Our target was Doc, the death on curing toxin, from Bacteroidota: MVSKFNLFWTEEAIRDLESILDYLSQKWSIKEVLNFKKSLSSQIKLIEQFPTIFPLSKYNPRLRKAVLSKQTIIFYEIKDHFIYIVYLFSTAQNSENIK

Our starting design was a minibinder of 94 residues: NERLRRRQREFLRELRRAAAALMALLREFRRNPEGPELAEEALYSISAVFQAGVDALLADEVTDAGIARLERAFARGRRDIRRFRREARRLRRQ

Computed backbone of the complex, before any changes:
């Protein structure tokens, strides 16, 4: 069985998570916020168990790109025995910029 | 539950500050040839503090049990920061 890797969240990634949660809480229902939290938790657990399951990013090939939803992407890196959650990107928070 | 959410935000700010302090110590230890074991210990401490904070952010709701877990993680983080700061001062005097 694959051993669980220790996760390191960069300060940027923590700020991204807080920003996404604040935005969702202001603009969306509580159900949408809870769904996001459950999805993120599940993806983090998957990354811990299978660190190489997601492909490398074409735009930053040191990072792996885990698409959580149409609106949220996790960017992470594997170094030695650690998984580094480097930042999160959310199109929901920046929906006006997409159009 | 607004009281509990306010307490959670306060502890999360403290955890972020602790993680930032441990990050700075990690960088200092990595620059010193006598510090590699301390750097690894600091990295494990940083990851545990961040994970406690993320778990709190991702919890379905804020509870007294969740706040207690944050308090314990913060207490461990504070102890680690004090220990690592002492070691950093020792290394600087060399």
């Amino acid at each position: 069985m694959v051993s669980k890797f220790n996760l390191f969240w960069t300060e940027e990634a923590i700020r991204d998570l807080e920003s996404i949660l604040d935005y969702l809480s202001q603009k969306w229902s509580i159900k949408e916020v809870l769904n996001f939290k459950k999805s993120l938790s599940s993806q983090i657990k998957l990354i811990e168990q299978f660190p190489t399951i997601f492909p490398l990013s074409k735009y930053n090939p040191r990072l792996r790109k885990a698409v959580l939803s149409k609106q949220t992407i996790i960017f992470y890196e594997i170094k030695d025995h650690f998984i580094y959650i480097v930042y999160l990107f959310s199109t929901a928070q920046n929906s006006e910029n997409i159009k | 539950n607004e009281r509990l959410r306010r307490r959670q935000r306060e502890f999360l700010r403290e955890l972020r500050r602790a993680a930032a302090a441990l990050m700075a110590l990690l960088r200092e230890f990595r620059r010193n040839p006598e510090g590699p074991e301390l750097a690894e210990e600091a990295l494990y401490s940083i990851s545990a503090v961040f994970q406690a904070g993320v778990d709190a952010l991702l919890a379905d709701e804020v509870t007294d049990a969740g706040i207690a877990r944050l308090e314990r993680a913060f207490a461990r983080g504070r102890r680690d920061i004090r220990r690592f700061r002492r070691e950093a001062r020792r290394l600087r005097r060399q």

Let's begin with the site. On one side, the target offered strand residues, Asn6 through Trp9, with Phe82 nearby. On the other it offered a helical surface that included Ile14, Leu17, Glu18, Leu21, Leu34, Lys37 and Leu40. The binder laid its second helix across both. Its Leu43, Tyr44 and Ile46 met the strands, Phe50 and Val54 took the middle, and Leu57 and Leu58 reached the helices, as did the loop just after them. From the binder's first helix, Arg16 formed a salt bridge with target Glu18, and Met23 touched target Phe8.

Plausible as they may be, all the structures and binding effects here were computed, and none was measured. Each mutant was made from, and compared with, the best design so far, which I'll call the reference.

We start with L58D, which was predicted to be highly detrimental to binding. Binder Leu58, at the end of the second helix, had rested against target Leu17, Lys37 and Leu40. With aspartate there, the binder could not be placed reliably, so I have no new contacts to describe. Presumably a short, charged side chain was too costly to bury among leucines, even with a lysine close by.

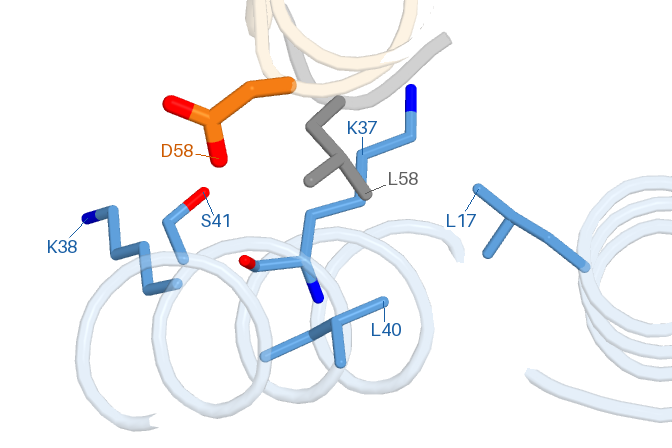
L58D laid onto the earlier design's pose, with the old side chain in gray, the new one in orange, and target Leu17, Lys37, Lys38, Leu40 and Ser41 in blue. In every panel, a dashed line is a polar contact in that particular model; only those that persist from model to model count as bonds in the text.

With F11L, the binder ranked above the reference in predicted binding. Neither phenylalanine nor leucine at this first-helix position kept in contact with the target. Elsewhere, binder Ser47 picked up target Phe8 and binder Val54 picked up target Ile14, while the binder's Met23 and Arg16 let go of those same residues. The smaller side chain may have let the helices settle differently, though no direct contact explains the gain. F11L was carried forward.

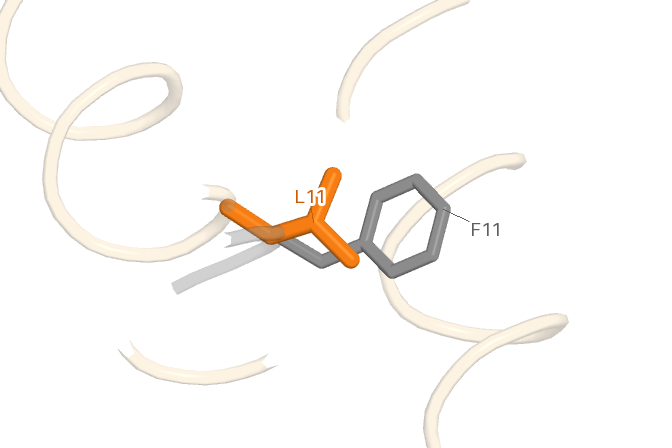
F11L, with no target residue near enough to be drawn.

Next came L58R, and modelled binding worsened sharply. The binder's leucine had lain against target Leu17 and Lys37, whereas the arginine mutant gave no trustworthy arrangement of the complex. Either charge had now fared badly here, which suggests that the loss of a fitting hydrophobic side chain mattered more than the sign of the charge.

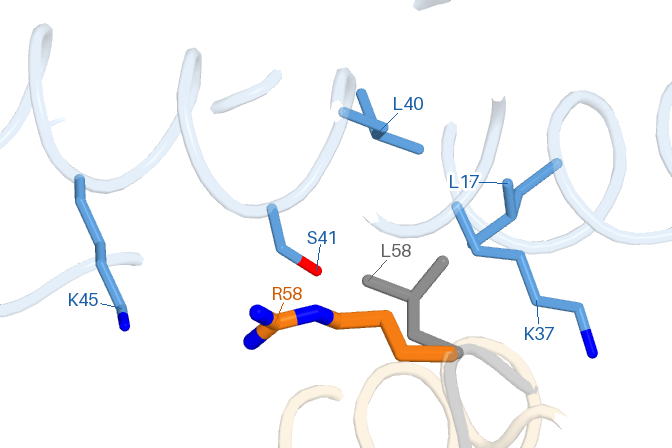
L58R laid onto the earlier design's pose, with target Leu17, Lys37, Leu40, Ser41 and Lys45.

For the V54Y mutant, the interface was predicted to bind far worse. Binder Val54, on the second helix, had nestled against target Trp9 and Ile14. Tyrosine kept Trp9 but traded Ile14 for target Leu17, which binder Leu58 no longer reached. New contacts from binder Arg16 to target Glu11 and from binder Phe50 to target Thr10 did not compensate. The likely trouble was size, with a long ring crowding a space suited to valine.

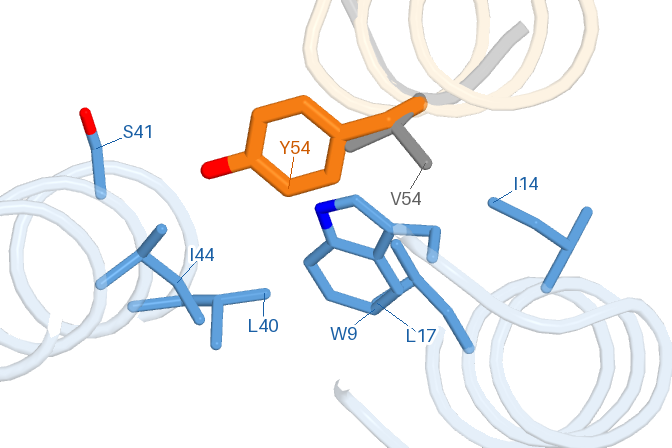
V54Y among target residues including Trp9, Ile14, Leu17 and Leu40.

To sum up L43I: a predicted setback. Earlier in the second helix, binder Leu43 had leaned on the rings of target Phe8 and Phe82, but isoleucine only grazed Phe8. These side chains are equal in size and both hydrophobic, so shape is the probable explanation. Isoleucine branches closer to the backbone, and apparently it could not span both rings.

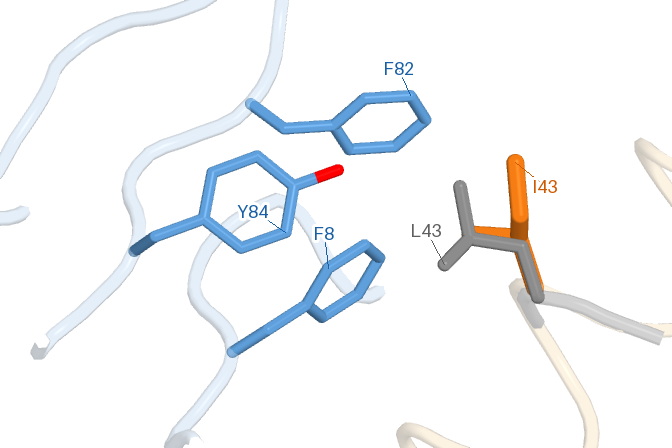
L43I beside target Phe8, Phe82 and Tyr84.

Carrying G77A, the binder formed an interaction that was computed to be stronger than that of the reference. Position 77 lay in the binder's third helix and had no lasting contact with the target before or after, so the contacts don't account for this. Alanine favors a helix more than glycine does, and it may have steadied the fold. G77A joined F11L in the reference.

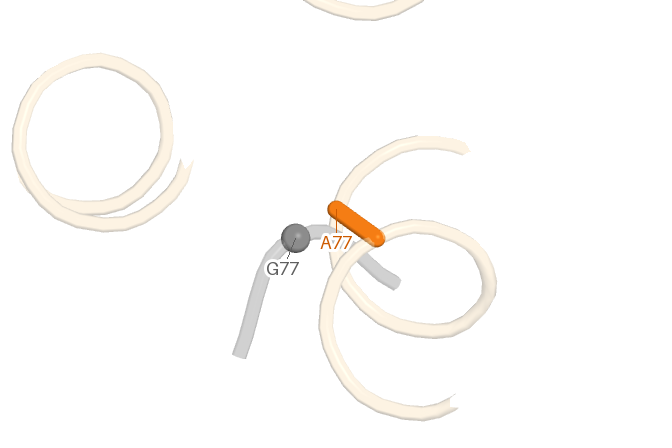
G77A, with no target residue within drawing distance.

For binding to the target, F50N was predicted to be beneficial. Binder Phe50, in the middle of the interface, had touched target Phe8, Trp9, Glu11 and Ile14. Asparagine kept the contact with Ile14 and made a hydrogen bond to the backbone of Trp9. Why might a small polar residue outdo a large ring? The edge of a strand exposes backbone groups that need partners, and an amide can plausibly satisfy one where a ring only covers it. The reference became F11L+F50N+G77A.

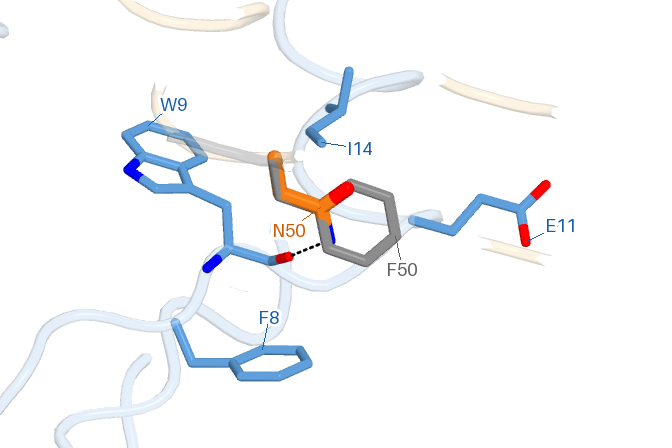
F50N with target Phe8, Trp9, Glu11 and Ile14.

With A59D, the binder ranked alongside the reference in predicted binding. In the loop after the binder's second helix, alanine and aspartate both hydrogen-bonded to target Lys37 through their backbone. A bond made by the main chain can survive a change of side chain, which probably explains the tolerance. The reference kept its alanine.

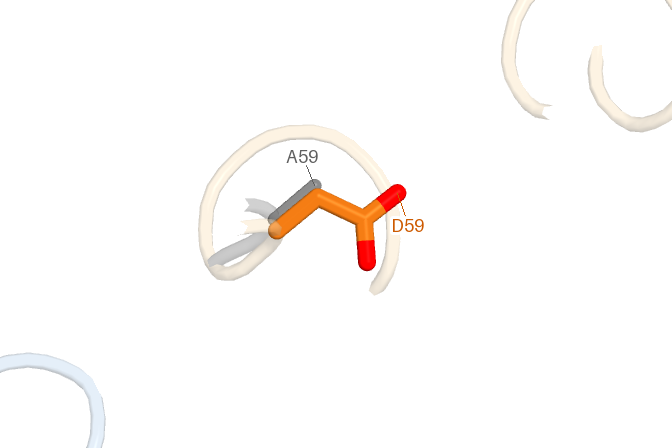
A59D, with no target residue close enough to appear.

Then we come to Q51M, where modelled binding held. Binder Gln51, on the second helix, had just brushed target Leu7 and Trp9. Methionine made fuller contact with Leu7, a reasonable hydrophobic pairing, but apparently too peripheral to matter. It was not carried forward.

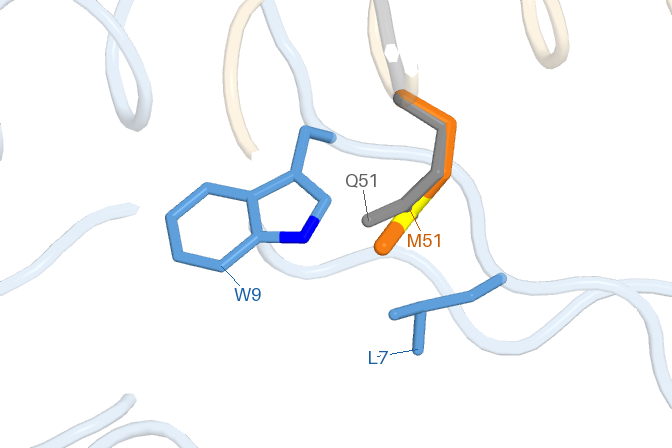
Q51M next to target Leu7 and Trp9.

For the N50I mutant, the interface was expected to bind worse. Isoleucine lay against target Phe8, giving up the asparagine's hydrogen bond to target Trp9 and its contact with target Ile14. The changes spread along the helix: binder Ile46 lost target Phe8, binder Ser47 lost its bond to target Leu7, and binder Val54 lost target Ile14. Meanwhile binder Arg16 gained target Ile14 and Arg15, and binder Ala19 gained target Phe8. Asparagine had now outranked two hydrophobic residues, supporting the idea that this spot suited a polar partner for the backbone.

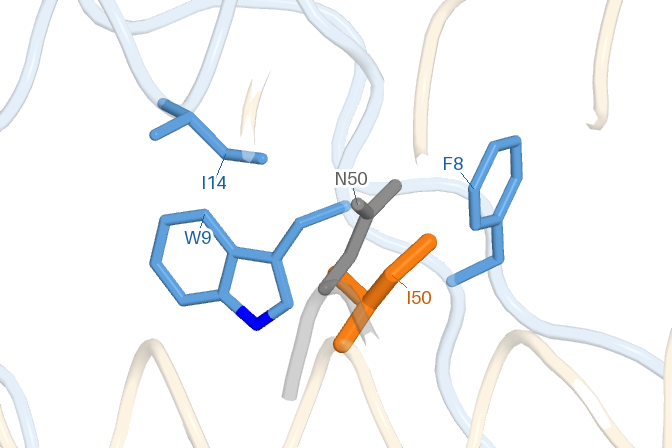
N50I with target Phe8, Trp9 and Ile14.

The summary for D60P: a neutral change in predicted binding. Binder Asp60, in the loop, had rested on target Leu34, while proline made only glancing contact with target Leu34 and Lys37. Neither the charge nor the closer contact seemed essential, and the reference stayed as it was.

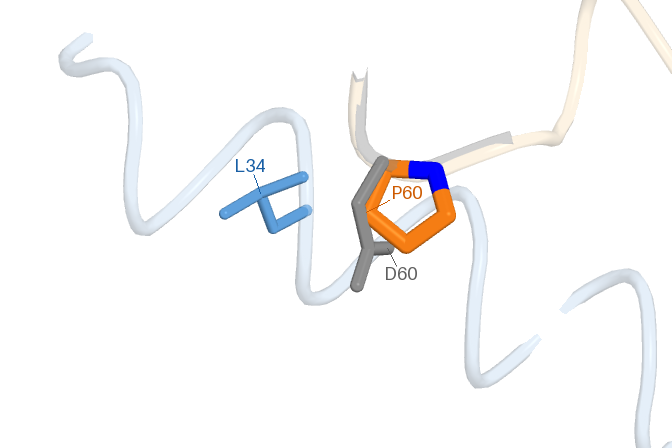
D60P beside target Leu34.

Carrying E34G, the binder matched the reference in computed binding strength. This position, in the loop between its first two helices, had no persistent contact with the target in either form. A loop away from the interface could presumably absorb both the lost charge and the added flexibility. Glutamate was retained.

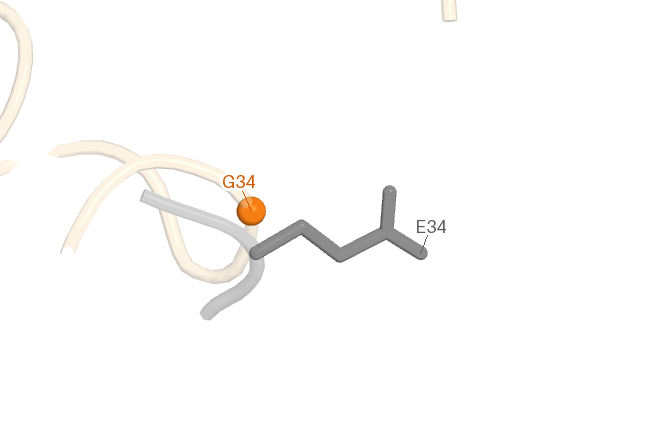
E34G, with no target residue near enough to show.

For binding to the target, R16K was predicted to be neutral. Binder Arg16 had formed a salt bridge with target Glu18 while sitting near the like charge of target Arg15. Lysine preserved the bridge without that close approach, yet brought no clear gain. Either positive residue appeared to serve, and arginine stayed.

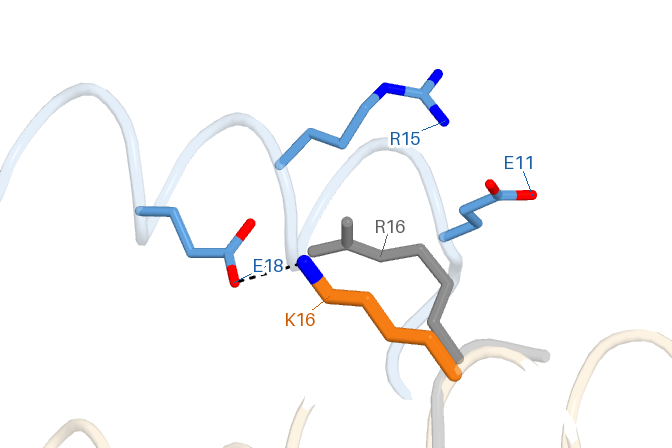
R16K with target Glu11, Arg15 and Glu18.

With S47A, the binder was expected to bind about as well as the reference. Binder Ser47, on the second helix, had touched target Phe8 and hydrogen-bonded to the backbone of target Leu7. Alanine kept only the Phe8 contact. Notice that a hydrogen bond can be dispensable: perhaps this one barely repaid the cost of displacing water, or alanine's preference for helices made up the difference. The reference kept serine.

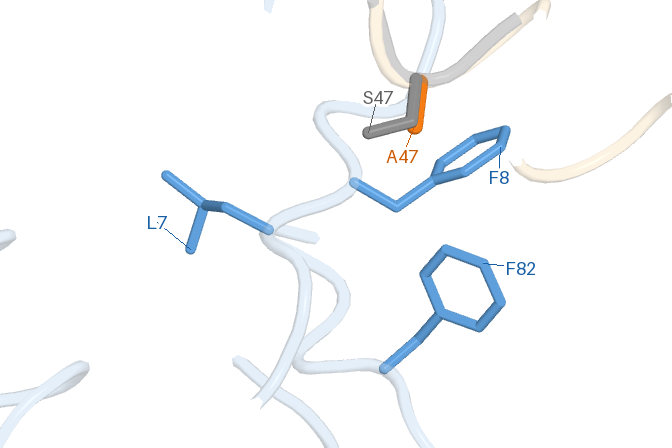
S47A with target Leu7, Phe8 and Phe82.

Turning to Y44H, we saw predicted binding hold. Binder Tyr44, also on the second helix, had contacted target Asn6 and Phe82, and histidine retained Phe82 alone. A smaller ring seemed sufficient at this end of the site, although it offered no advantage and was not adopted.

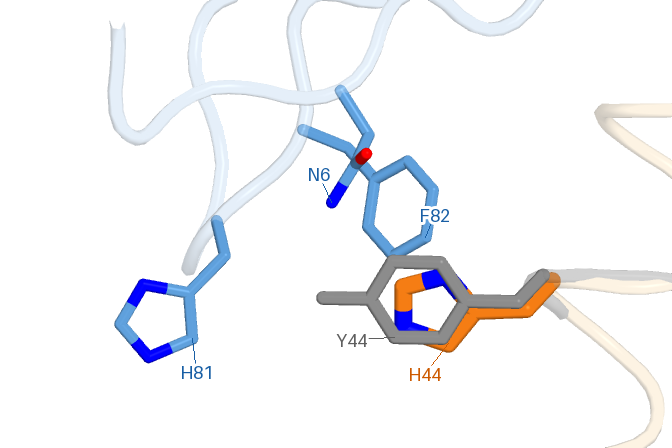
Y44H near target Asn6, His81 and Phe82.

For the I46V mutant, the modelled interface bound no differently. Valine sat against target Phe8 just as the binder's isoleucine had, and binder Tyr44 gained a hydrogen bond to target Asn6. The shorter branched side chain apparently still covered enough of the ring. Isoleucine remained in the reference.

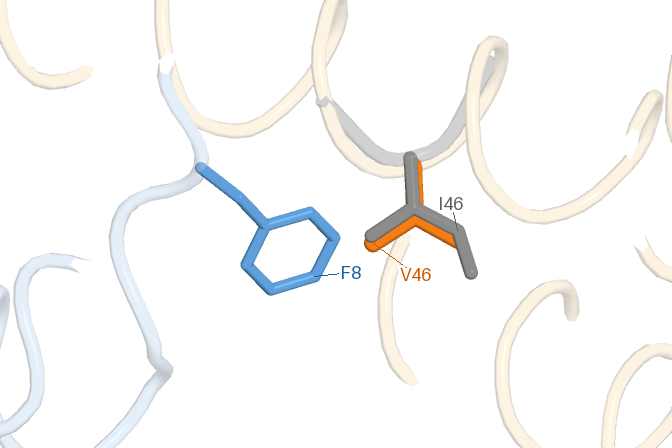
I46V against target Phe8.

In short, S45A was a neutral change by prediction. Although position 45 belonged to the binder's second helix, neither serine nor alanine there engaged the target consistently. Neighbors in a helix point in different directions, which is probably how it could sit between contacting residues and matter so little. The substitution was not kept.

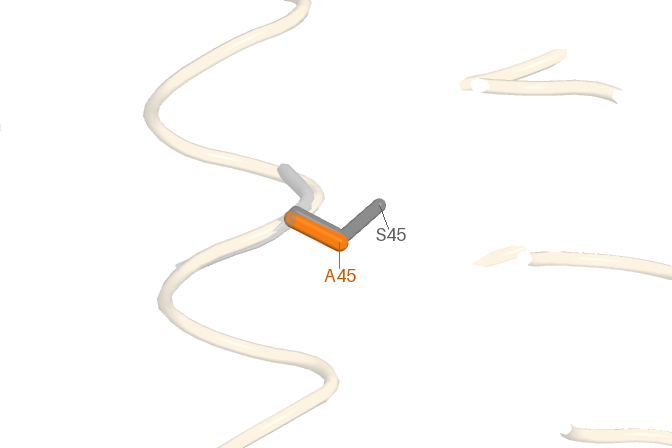
S45A, with no target residue in drawing range.

Carrying L58F, the binder formed an interaction predicted to be weaker than that of the reference. Leucine had fitted against target Leu17, Lys37 and Leu40. Phenylalanine kept Lys37 and Leu40 and added target Trp9 and Ser41, but lost Leu17; elsewhere, binder Tyr44 gained a hydrogen bond to target Asn6. The penalty was milder than with aspartate or arginine, suggesting that hydrophobic character met part of the need here and leucine's shape met the rest.

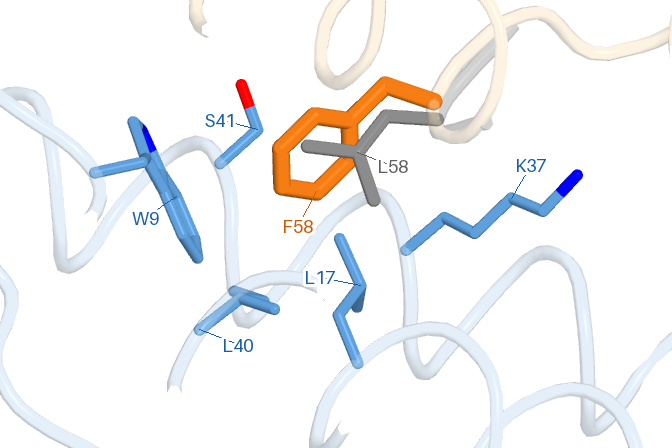
L58F among target Trp9, Leu17, Lys37, Leu40 and Ser41.

For binding to the target, N1D was computed to be neutral. The binder's first residue made no sustained contact as asparagine or as aspartate, so the added charge presumably had little to act on. The reference was unchanged.

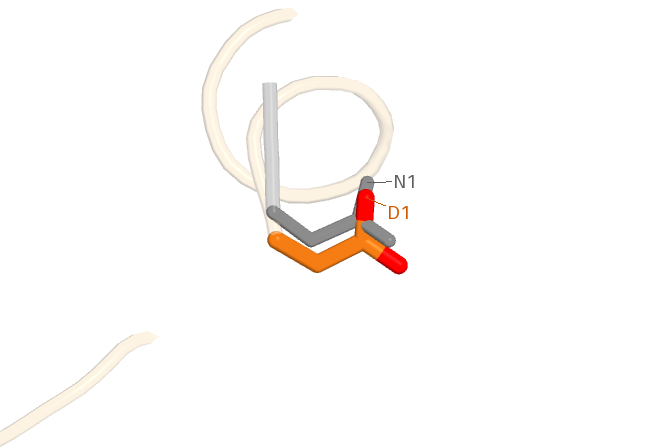
N1D, with no target residue close enough to be drawn.

That left F11L+F50N+G77A as the best design overall, with a confidently modelled interface and predicted binding far better than at the start. Here is its sequence: NERLRRRQRELLRELRRAAAALMALLREFRRNPEGPELAEEALYSISAVNQAGVDALLADEVTDAGIARLERAFARARRDIRRFRREARRLRRQ

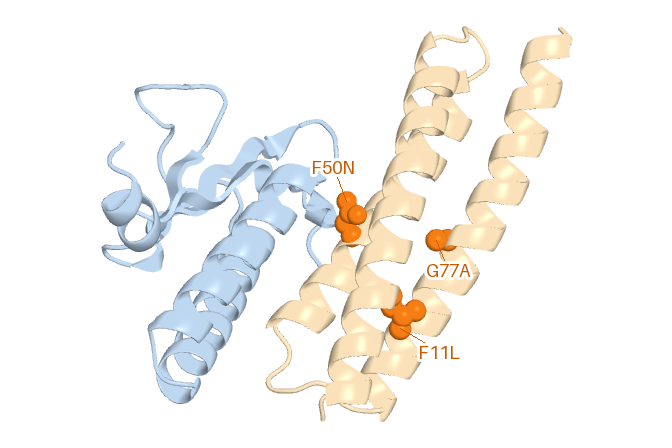
The whole final complex, with the target in pale blue, the binder in pale orange, and the side chains of F11L+F50N+G77A as orange spheres.

So what did this target want from a binder? The predictions favored a helix with closely fitting hydrophobic side chains on either side of a polar one. That meant binder Leu43 across target Phe8 and Phe82, a compact Val54 against target Trp9 and Ile14, and binder Leu58 against target Leu17, Lys37 and Leu40. Between them, they favored binder Asn50, bonded to the backbone of target Trp9. Away from the interface, they preferred leucine at binder position 11 and alanine at 77, possibly for their effects on the fold.

Around that core, the predictions allowed the binder some freedom: arginine or lysine at 16, tyrosine or histidine at 44, isoleucine or valine at 46, serine or alanine at 47, and the substitutions tried at 51, 59 and 60. Binder Leu57 also sat in the interface, but it was never varied, so its importance went untested. What the predictions argued against was a charge or an aromatic ring at 58, a bulky ring at 54, branching near the backbone at 43, and a hydrophobic side chain in place of the asparagine at 50.